The target here is a peptidoglycan-binding domain-containing protein from Azospirillum, and the binder is an antibody Fv with two chains, VH and VL. Every structure and every verdict below comes from computation, a prediction scored on a modelled interface; nothing was measured. Residues are numbered sequentially along each chain.

Target sequence: MWQPTSNPSPQPQAVVAPDGDDADRIRQIQAIVGVPQDGHYGPVTHAAVVSWQGAHFLRADGIVGPITAKAMGLR

Starting design: VH: QVHLVQSGSELKKPGASVKVSCKASGYTFTRFSIKWVRQAPGQGLEWMGWIFPGTGATAYAQGFTGRFVFSLDTSVDTAFLEISSLKTEDTGIYYCATMLYKINYVEAELEGVLDVWGRGTLVTVSS VL: QSVLTQPPSASGTPGQSVNISCSGSSSNIGGLDVYWYQQLPGTAPKLLIYRNNQRPSGVPDRFSGSKSDTSASLAISGLRSEDEADYYCATGADSRPIDLFGGGTKLTVL

Computed backbone of the complex, before any changes:
């Protein structure tokens, strides 16, 4: 048996970035949620995504995963 | 001042179509979704779905995926609900609504929301 | 059918408190934010509570919201005759980006 006998615990995250992001996709998200389009998924973008998700009654986790991306009209 | 102004009452026969308008003013139309809600006489609220003017994306609640179509004319900041093949059970008041939010850029948090509803459009479908 | 269950009616006397319950599941209230709406007779609905317990500007602090596990509650303290209205909870479903309304509660102030 390699490594510890239990799974590592998930680390708490203050801000969660979308998987596979690049700056252009982040700017698309920022335009949709109405914040400066600097290509940086920071705390302001996270708060806006949470708010956008809440207004669309999605899970308001600040993550633009497949469900949120589809709701936003992103590929 | 943020307003949603809806078109007037409609009296229709079964089988006809109706198109309800919802004109927005006082905010950037493409930033916030228009939600549609139905209320049959003496009944509760039913969430029909929404359209997001920023991308044209739509979502329809179960039961509203057929004869109900959301659309936009962004040149005049107006959303539309079209109902085809009207049935008597489509009789009710149809509301449009939006929820505006503002983010505090310094504190990186939600400052607040503003909930805005149209006055409703009565659609009556009777033989 | 509604997946959010509210009592069909509630009542109280002026100055007292009332709670209106909203029962759901892990796929809605358990994982999603809860909203509360007031509908006065003959008018459009009005948002009272967003994000489980937040009030929009202009909503008095005698209205408060809470949730625990798969249930939510709207508390109204210091009841007034103008509080006589229908009250709806709302949230989305876990697998869909669509908001759901509870069946509504008619509040009578005696």
């Amino acid at each position: 048996m390699w490594q510890p006998t239990s799974n590592p615990s998930p680390q708490p995250q203050a801000v969660v970035a979308p998987d596979g992001d690049d700056a252009d996709r982040i700017r698309q998200i920022q335009a949709i949620v109405g914040v400066p389009q600097d290509g940086h998924y920071g705390p302001v973008t996270h708060a806006a995504v949470v708010s956008w998700q809440g207004a669309h009654f999605l899970r308001a986790d600040g993550i633009v995963g497949p469900i949120t991306a589809k709701a936003m009209g992103l590929r | 001042q943020v307003h949603l102004v809806q078109s007037g009452s409609e009296l229709k026969k079964p089988g006809a179509s109706v198109k309800v308008s919802c004109k927005a003013s006082g905010y950037t139309f493409t930033r916030f979704s228009i939600k549609w809600v139905r209320q049959a006489p003496g009944q509760g609220l039913e969430w029909m779905g929404w359209i997001f003017p920023g991308t044209g994306a739509t979502a329809y609640a179960q039961g509203f995926t057929g004869r109900f179509v959301f659309s936009l004319d962004t040149s005049v900041d107006t959303a539309f609900l079209e109902i085809s093949s009207l049935k008597t059970e489509d009789t009710g008041i149809y509301y449009c609504a939006t929820m505006l939010y503002k983010i505090n850029y310094v504190e990186a948090e939600l400052e607040g929301v503003l909930d805005v509803w149209g006055r409703g459009t009565l659609v009556t479908v009777s033989s | 059918q509604s997946v959010l269950t509210q009592p069909p009616s509630a009542s109280g006397t002026p100055g007292q408190s009332v709670n209106i319950s909203c029962s759901g599941s892990s796929s809605n209230i358990g994982g999603l934010d809860v909203y509360w709406y007031q509908q006065l007779p003959g008018t459009a609905p009005k948002l009272l509570i967003y994000r489980n317990n937040q009030r929009p500007s202009g909503v008095p602090d005698r209205f408060s919201g809470s949730k625990s596990d798969t249930s939510a509650s709207l508390a109204i303290s210091g009841l007034r005759s103008e509080d006589e209205a229908d009250y709806y909870c709302a949230t989305g479903a876990d697998s869909r980006p669509i908001d759901l309304f509870g069946g509504g509660t008619k509040l009578t102030v005696l």

How does the starting design sit? VH covers most of the target's surface. From CDR-H1, S33 hydrogen-bonds to target H56 and K35 to the backbone of A55. From CDR-H2, W50 lies against H56 and A71, while F52 meets I32 and W52. CDR-H3 reaches furthest: Y101 rests on S51 and W52, I103 on A47 and A48, Y105 on V35, P36 and V44, and A108 on P43 and V44. VL handles the loop at F57, L58 and R59, where D94 forms a salt bridge with R59 and P97 touches L58. This is the first "best design so far", and each mutant below is compared with whichever design holds that place.

What happens with VH Y101R/VL G31D, one substitution in CDR-H3 and one in CDR-L1? Computed binding goes down by a large margin, and the start remains the best design so far. Y101 had rested on S51 and W52 and hydrogen-bonded to the backbone of V33; G31 had used its own backbone to bond R59. Neither new residue is placed reliably. Perhaps arginine's charge suits the W52 surface poorly, but the two substitutions cannot be separated.

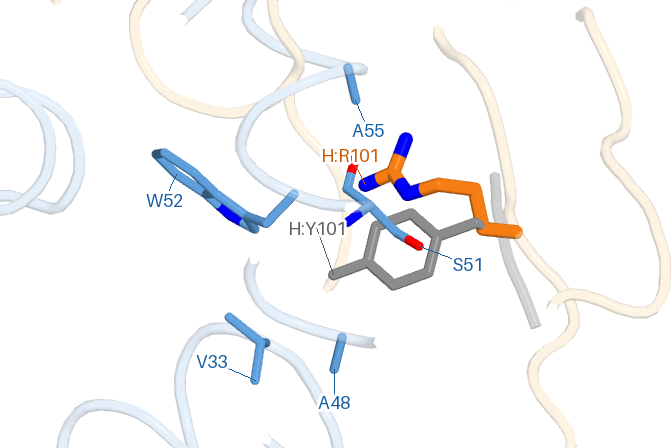
VH Y101R laid onto the earlier design's pose, with the old side chain in gray, the new one in orange and target residues V33, S51 and W52 among those in blue. In every panel, a dashed line is a polar contact in that particular model; the description keeps to bonds found in a majority of the models.

Would a larger aromatic ring do at the same place, in VH S33G/Y101W? This mutant comes out far behind in the prediction, so the start is kept. S33 had touched and hydrogen-bonded H56, and glycine has no side chain to do either. That loss may contribute, but W101 has no dependable placement, so its own part stays unknown.

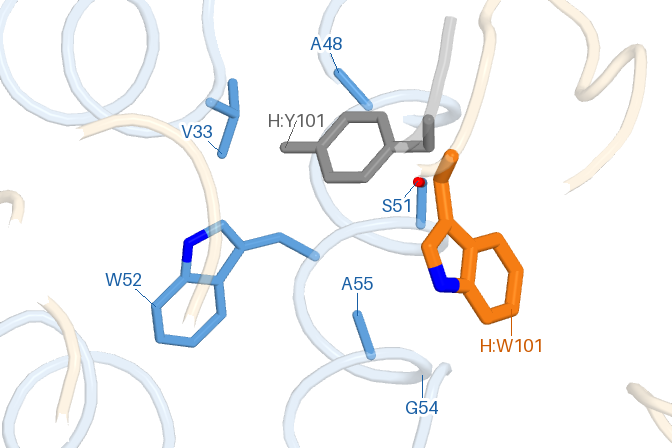
VH Y101W beside target residues V33, S51, W52 and A55.

What if the ring stays and only its hydroxyl goes, in VH Y101F/VL P97I? Predicted affinity increases, and this mutant becomes the best design so far. F101 gives up the hydrogen bond to V33's backbone but still lies on S51 and W52. In CDR-L3, I97 keeps P97's contact with L58 and adds A71. The extra greasy contact plausibly helps, though the pair was tested only together.

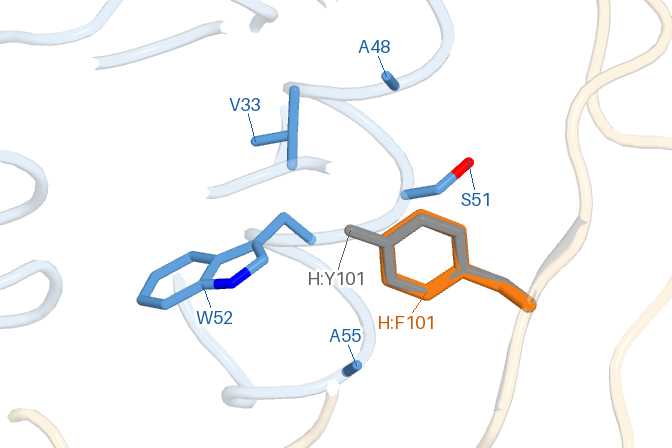
VH Y101F, with the old binder laid onto the new pose, near target residues V33, S51 and W52.

Can the edge of CDR-H3 take a small polar group, in VH A108S/VL G92R? Computed binding goes down sharply, and the best design so far is unchanged. A108 sits against P43 and V44, a greasy patch where serine's hydroxyl may be unwelcome. G92, in CDR-L3, only brushes F57, and arginine there is far bulkier. Neither new side chain is modelled with confidence, so the blame stays shared.

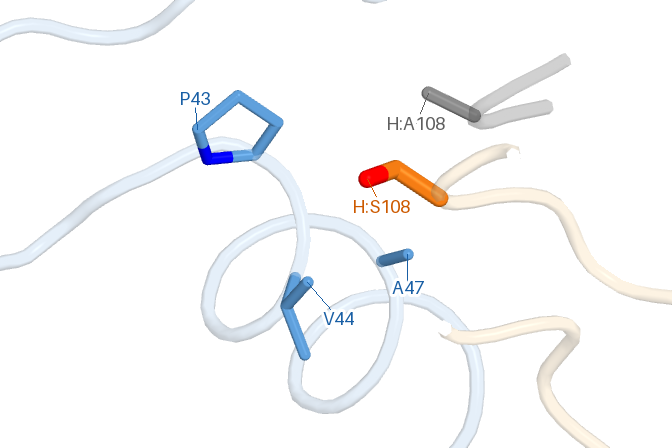
VH A108S beside target residues P43, V44 and A47.

Is charge needed at two distant points, the ones changed in VH R31L/VL D94Y? The prediction puts this mutant far behind, and it is not carried forward. R31 hydrogen-bonds to the backbone of V33 and rests on G34; D94 holds the salt bridge with R59. Leucine cannot make that hydrogen bond and tyrosine cannot make that salt bridge, which may explain the fall, but the poses are too uncertain to say which loss matters.

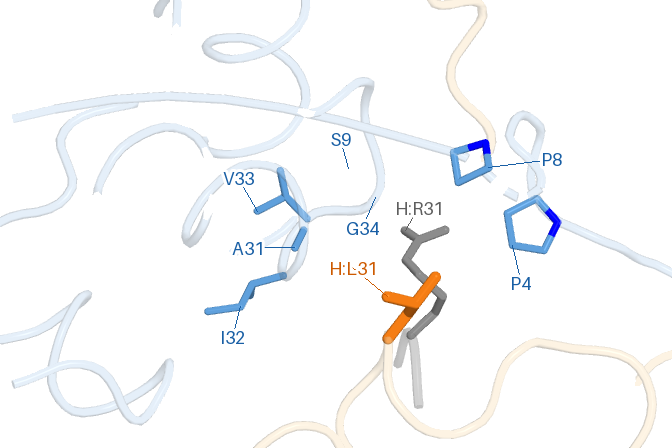
VH R31L laid onto the earlier design's pose, near target residues I32, V33 and G34.

Does more contact with F57 pay off, in VH T58P/VL G92W? Predicted affinity decreases by a wide margin, and the best design so far holds its place. Yet W92 does gain a contact with F57 that G92 barely had, and position 58 in CDR-H2 has no steady contact before or after. The contacts don't explain this result. Proline's rigidity might disturb the loop, but that is only a guess.

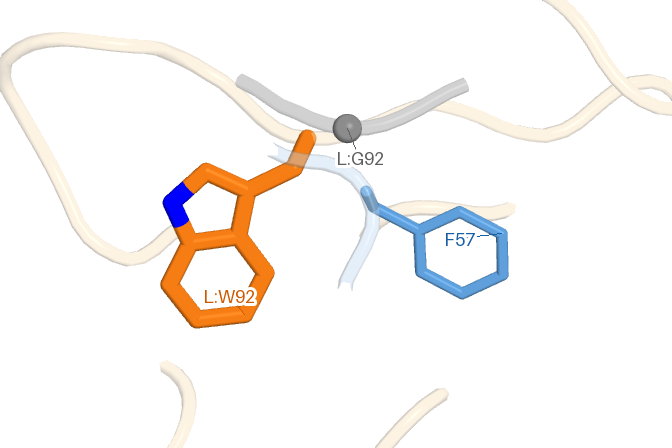
VL G92W beside target residue F57.

How much rests on the middle of CDR-H3, where VH F101N/K102G falls? Computed binding goes down heavily, and the mutant is dropped. F101 lies on S51 and W52, and K102 rests on W2, near the target's start. Both substitutions remove bulk, and asparagine also puts a polar group where an aromatic ring had been. That probably costs contact, although neither new residue has a trustworthy position.

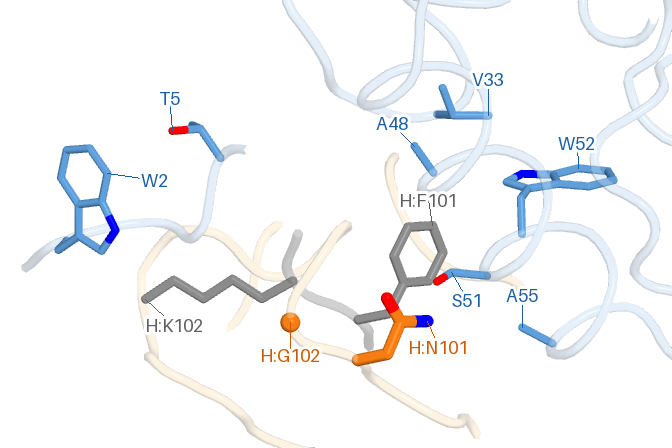
VH F101N/K102G near target residues W2, S51 and W52.

What becomes of a well-connected tyrosine in VH A57D/Y105M? This mutant lands far behind in the prediction, leaving the best design so far as it was. Y105 touches S6, P8, V35, P36 and V44 and hydrogen-bonds to G34's backbone, a bond methionine's side chain is not expected to replace. A57, in CDR-H2, only grazes K70 through G73. With both new placements doubtful, the cause could lie at either position.

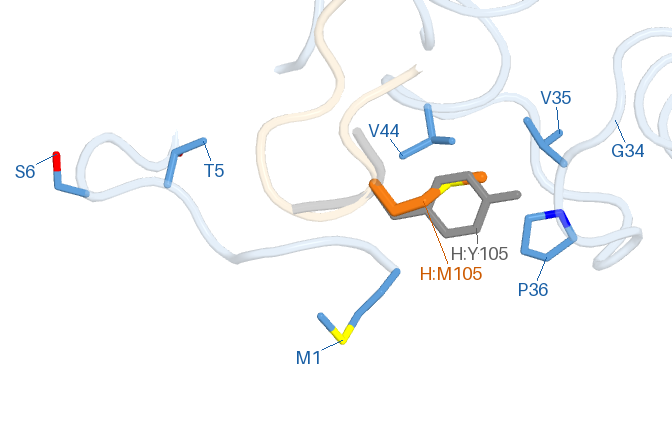
VH Y105M near target residues G34, V35, P36 and V44.

Can two aromatic positions trade rings, in VH F52Y/F101W? The mutant comes out behind in the prediction, though not by the widest margin, and is set aside. On paper it gains: Y52 adds a hydrogen bond to I32's backbone, and W101 adds A55 to S51 and W52. Only T55's contact with I32 disappears. The larger ring may fit less comfortably, but the contact list itself does not account for the drop.

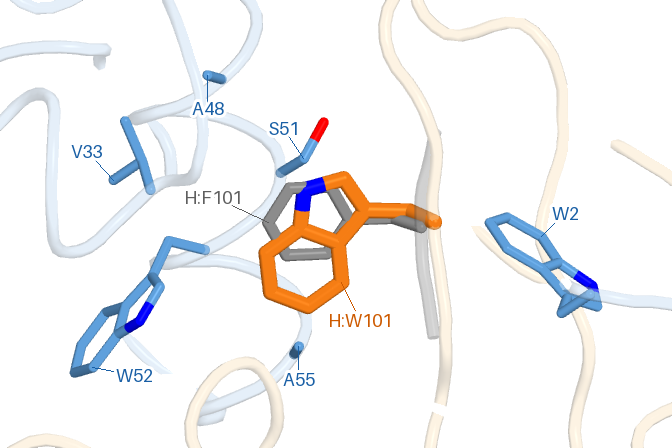
VH F101W near target residues S51, W52 and A55.

What if position 105 becomes greasy and position 32 polar, in VH Y105L/VL L32N? Predicted affinity increases, and this mutant becomes the best design so far. The contacts would not have suggested it: L105 keeps only P36 from Y105's long list and loses the hydrogen bond to G34, while N32, in CDR-L1, just grazes L58 and R59. The gain is left unexplained, and it belongs to the pair.

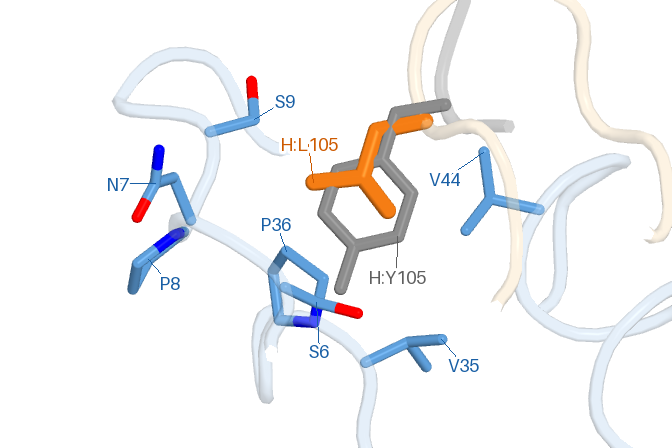
VH Y105L near target residues V35, P36 and V44.

Does the greasy residue in CDR-L3 matter, when the mutant is VH L100Y/VL I97Q? Computed binding goes down, and the best design so far stays. I97 had rested on L58; Q97 touches nothing steadily, perhaps because a polar side chain suits that surface less. Position 100 has no steady contact either way, but nearby contacts rearrange: F101 leaves W52 for G54, L105 loses P36, and I103 gains S51.

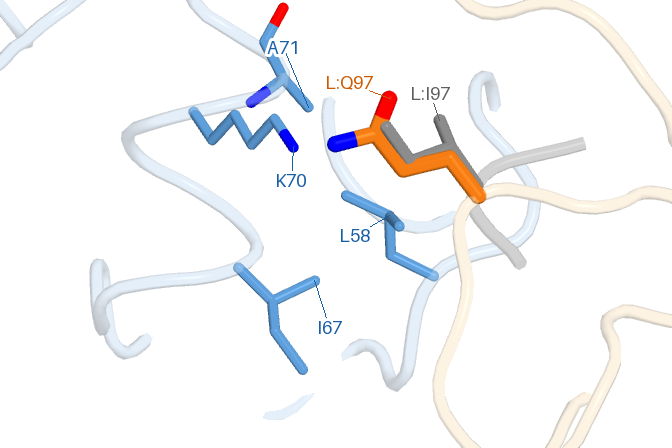
VL I97Q near target residues L58, K70 and A71.

Is the salt bridge to R59 worth its place, once VL D94V/S95D removes it and puts an acid next door? The mutant comes out ahead in the prediction and is now the best design so far. V94 and D95 only graze I67. Elsewhere, N32 now hydrogen-bonds to F57's backbone, Y35 touches G54 and A90 meets F57, while VH K35 lets go of F57. Those new contacts around F57 may outweigh the lost charge pair.

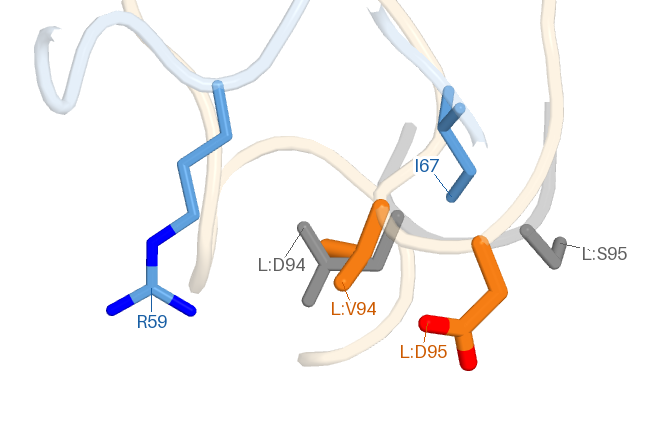
VL D94V/S95D near target residues R59 and I67.

Is there room for big rings at two snug positions, in VH A108F/VL N32W? Computed binding goes down by a large margin, and the mutant goes no further. A108 is a small residue against P43 and V44, and N32 hydrogen-bonds to F57's backbone. Phenylalanine and tryptophan are both much larger, so crowding is a fair suspicion, but neither is confidently placed.

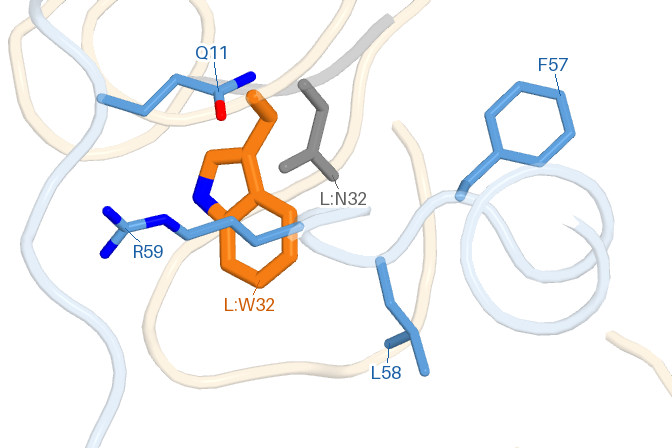
VL N32W near target residues F57, L58 and R59.

Does charge matter at the rim of CDR-L3, in VL R96E/D99E? Computed binding holds about level, and the best design so far is retained. E99 keeps D99's acid and its contact with F57. E96 reverses R96's charge, but this position only skims I67, with L58 added. A weakly engaged side chain probably has little to lose.

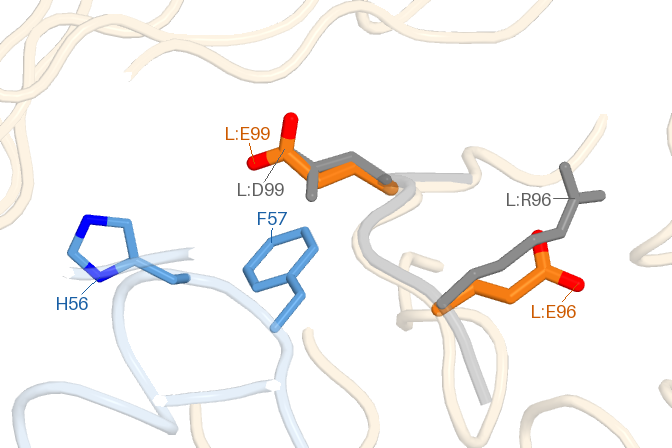
VL R96E/D99E near target residues H56 and F57.

What does a reversed charge do at position 31, in VH R31E/W50H? Predicted affinity decreases greatly, and this mutant is rejected too. R31 hydrogen-bonds to V33's backbone and touches G34, while W50 covers H56 and A71. Glutamate swaps positive for negative, and histidine is a smaller ring than tryptophan, so both contacts are plausibly weakened. Neither replacement is reliably positioned.

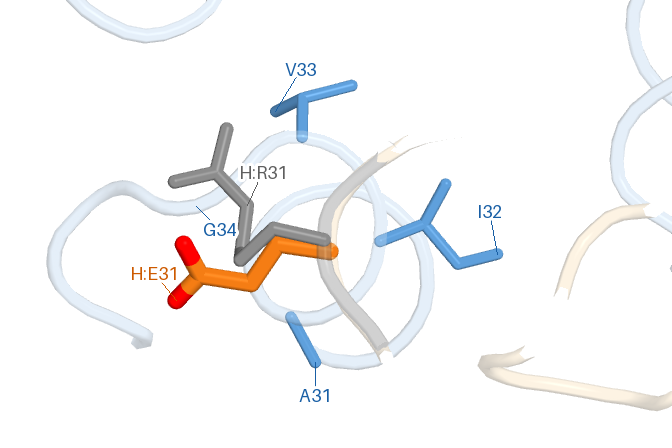
VH R31E laid onto the earlier design's pose, near target residues I32, V33 and G34.

Could a new salt bridge to R59 help, as VL N32D/G92S makes one? The mutant falls far behind in the prediction, and the best design so far stands. D32 does pair with R59 and S92 does touch F57, but N32's hydrogen bond to F57's backbone is gone. The whole pose shifts: Y35 loses G54, A90 loses F57 and I97 loses L58. The new charge pair apparently does not repay those losses.

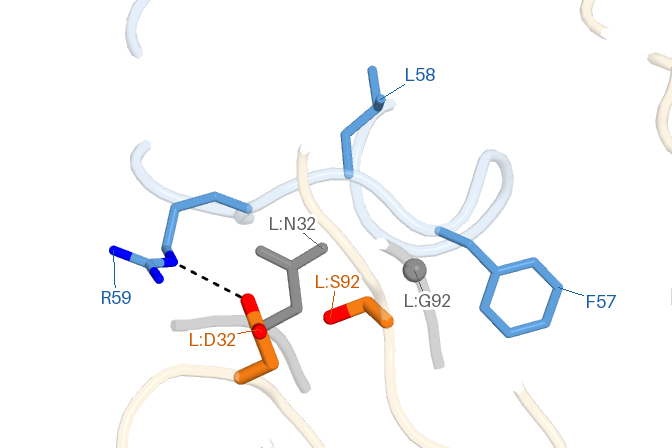
VL N32D/G92S near target residues F57, L58 and R59.

The overall best is therefore the design carrying VH Y101F/Y105L and VL L32N/D94V/S95D/P97I, whose predicted affinity is far above the start's.

Final design: VH: QVHLVQSGSELKKPGASVKVSCKASGYTFTRFSIKWVRQAPGQGLEWMGWIFPGTGATAYAQGFTGRFVFSLDTSVDTAFLEISSLKTEDTGIYYCATMLFKINLVEAELEGVLDVWGRGTLVTVSS VL: QSVLTQPPSASGTPGQSVNISCSGSSSNIGGNDVYWYQQLPGTAPKLLIYRNNQRPSGVPDRFSGSKSDTSASLAISGLRSEDEADYYCATGAVDRIIDLFGGGTKLTVL

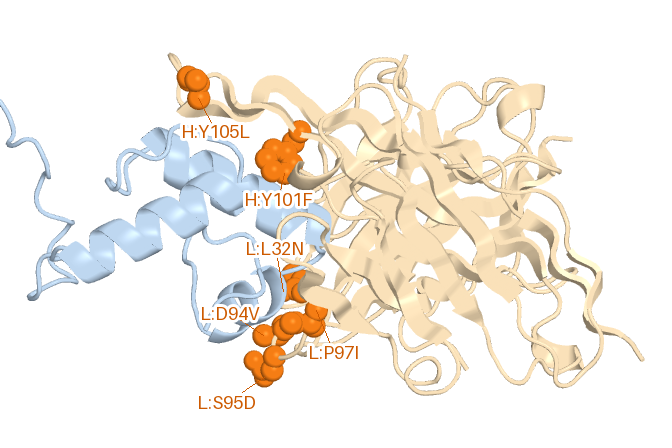
The whole final complex, target in pale blue and binder in pale orange, with the side chains that differ from the start as orange spheres.

What does this target want from a binder? The predictions favor a greasy, aromatic VH center. At VH 101, phenylalanine against S51 and W52 is the best choice seen; mutants with arginine, asparagine or tryptophan there all fall behind, though always with a partner substitution. W50 and F52 supply further rings, against H56 and A71 and against I32 and W52. VH 108 favors small, nonpolar alanine beside P43 and V44, since both the serine and phenylalanine mutants drop far. VH 31 favors arginine, which reaches V33's backbone; leucine and glutamate both appear in poor mutants. At VH 105, leucine is in the best design, while methionine was in a losing pair.

On the VL side, the loop at F57 and L58 favors isoleucine at 97 and asparagine at 32, with Y35 and A90 close by. The salt bridge from D94 to R59 looks dispensable, at least when S95D accompanies its loss. Glycine at VL 92 is best left alone: arginine, tryptophan and serine all appear in mutants far behind, though never by themselves. The broader caution is that a longer contact list, or one new charge pair, does not guarantee stronger predicted binding.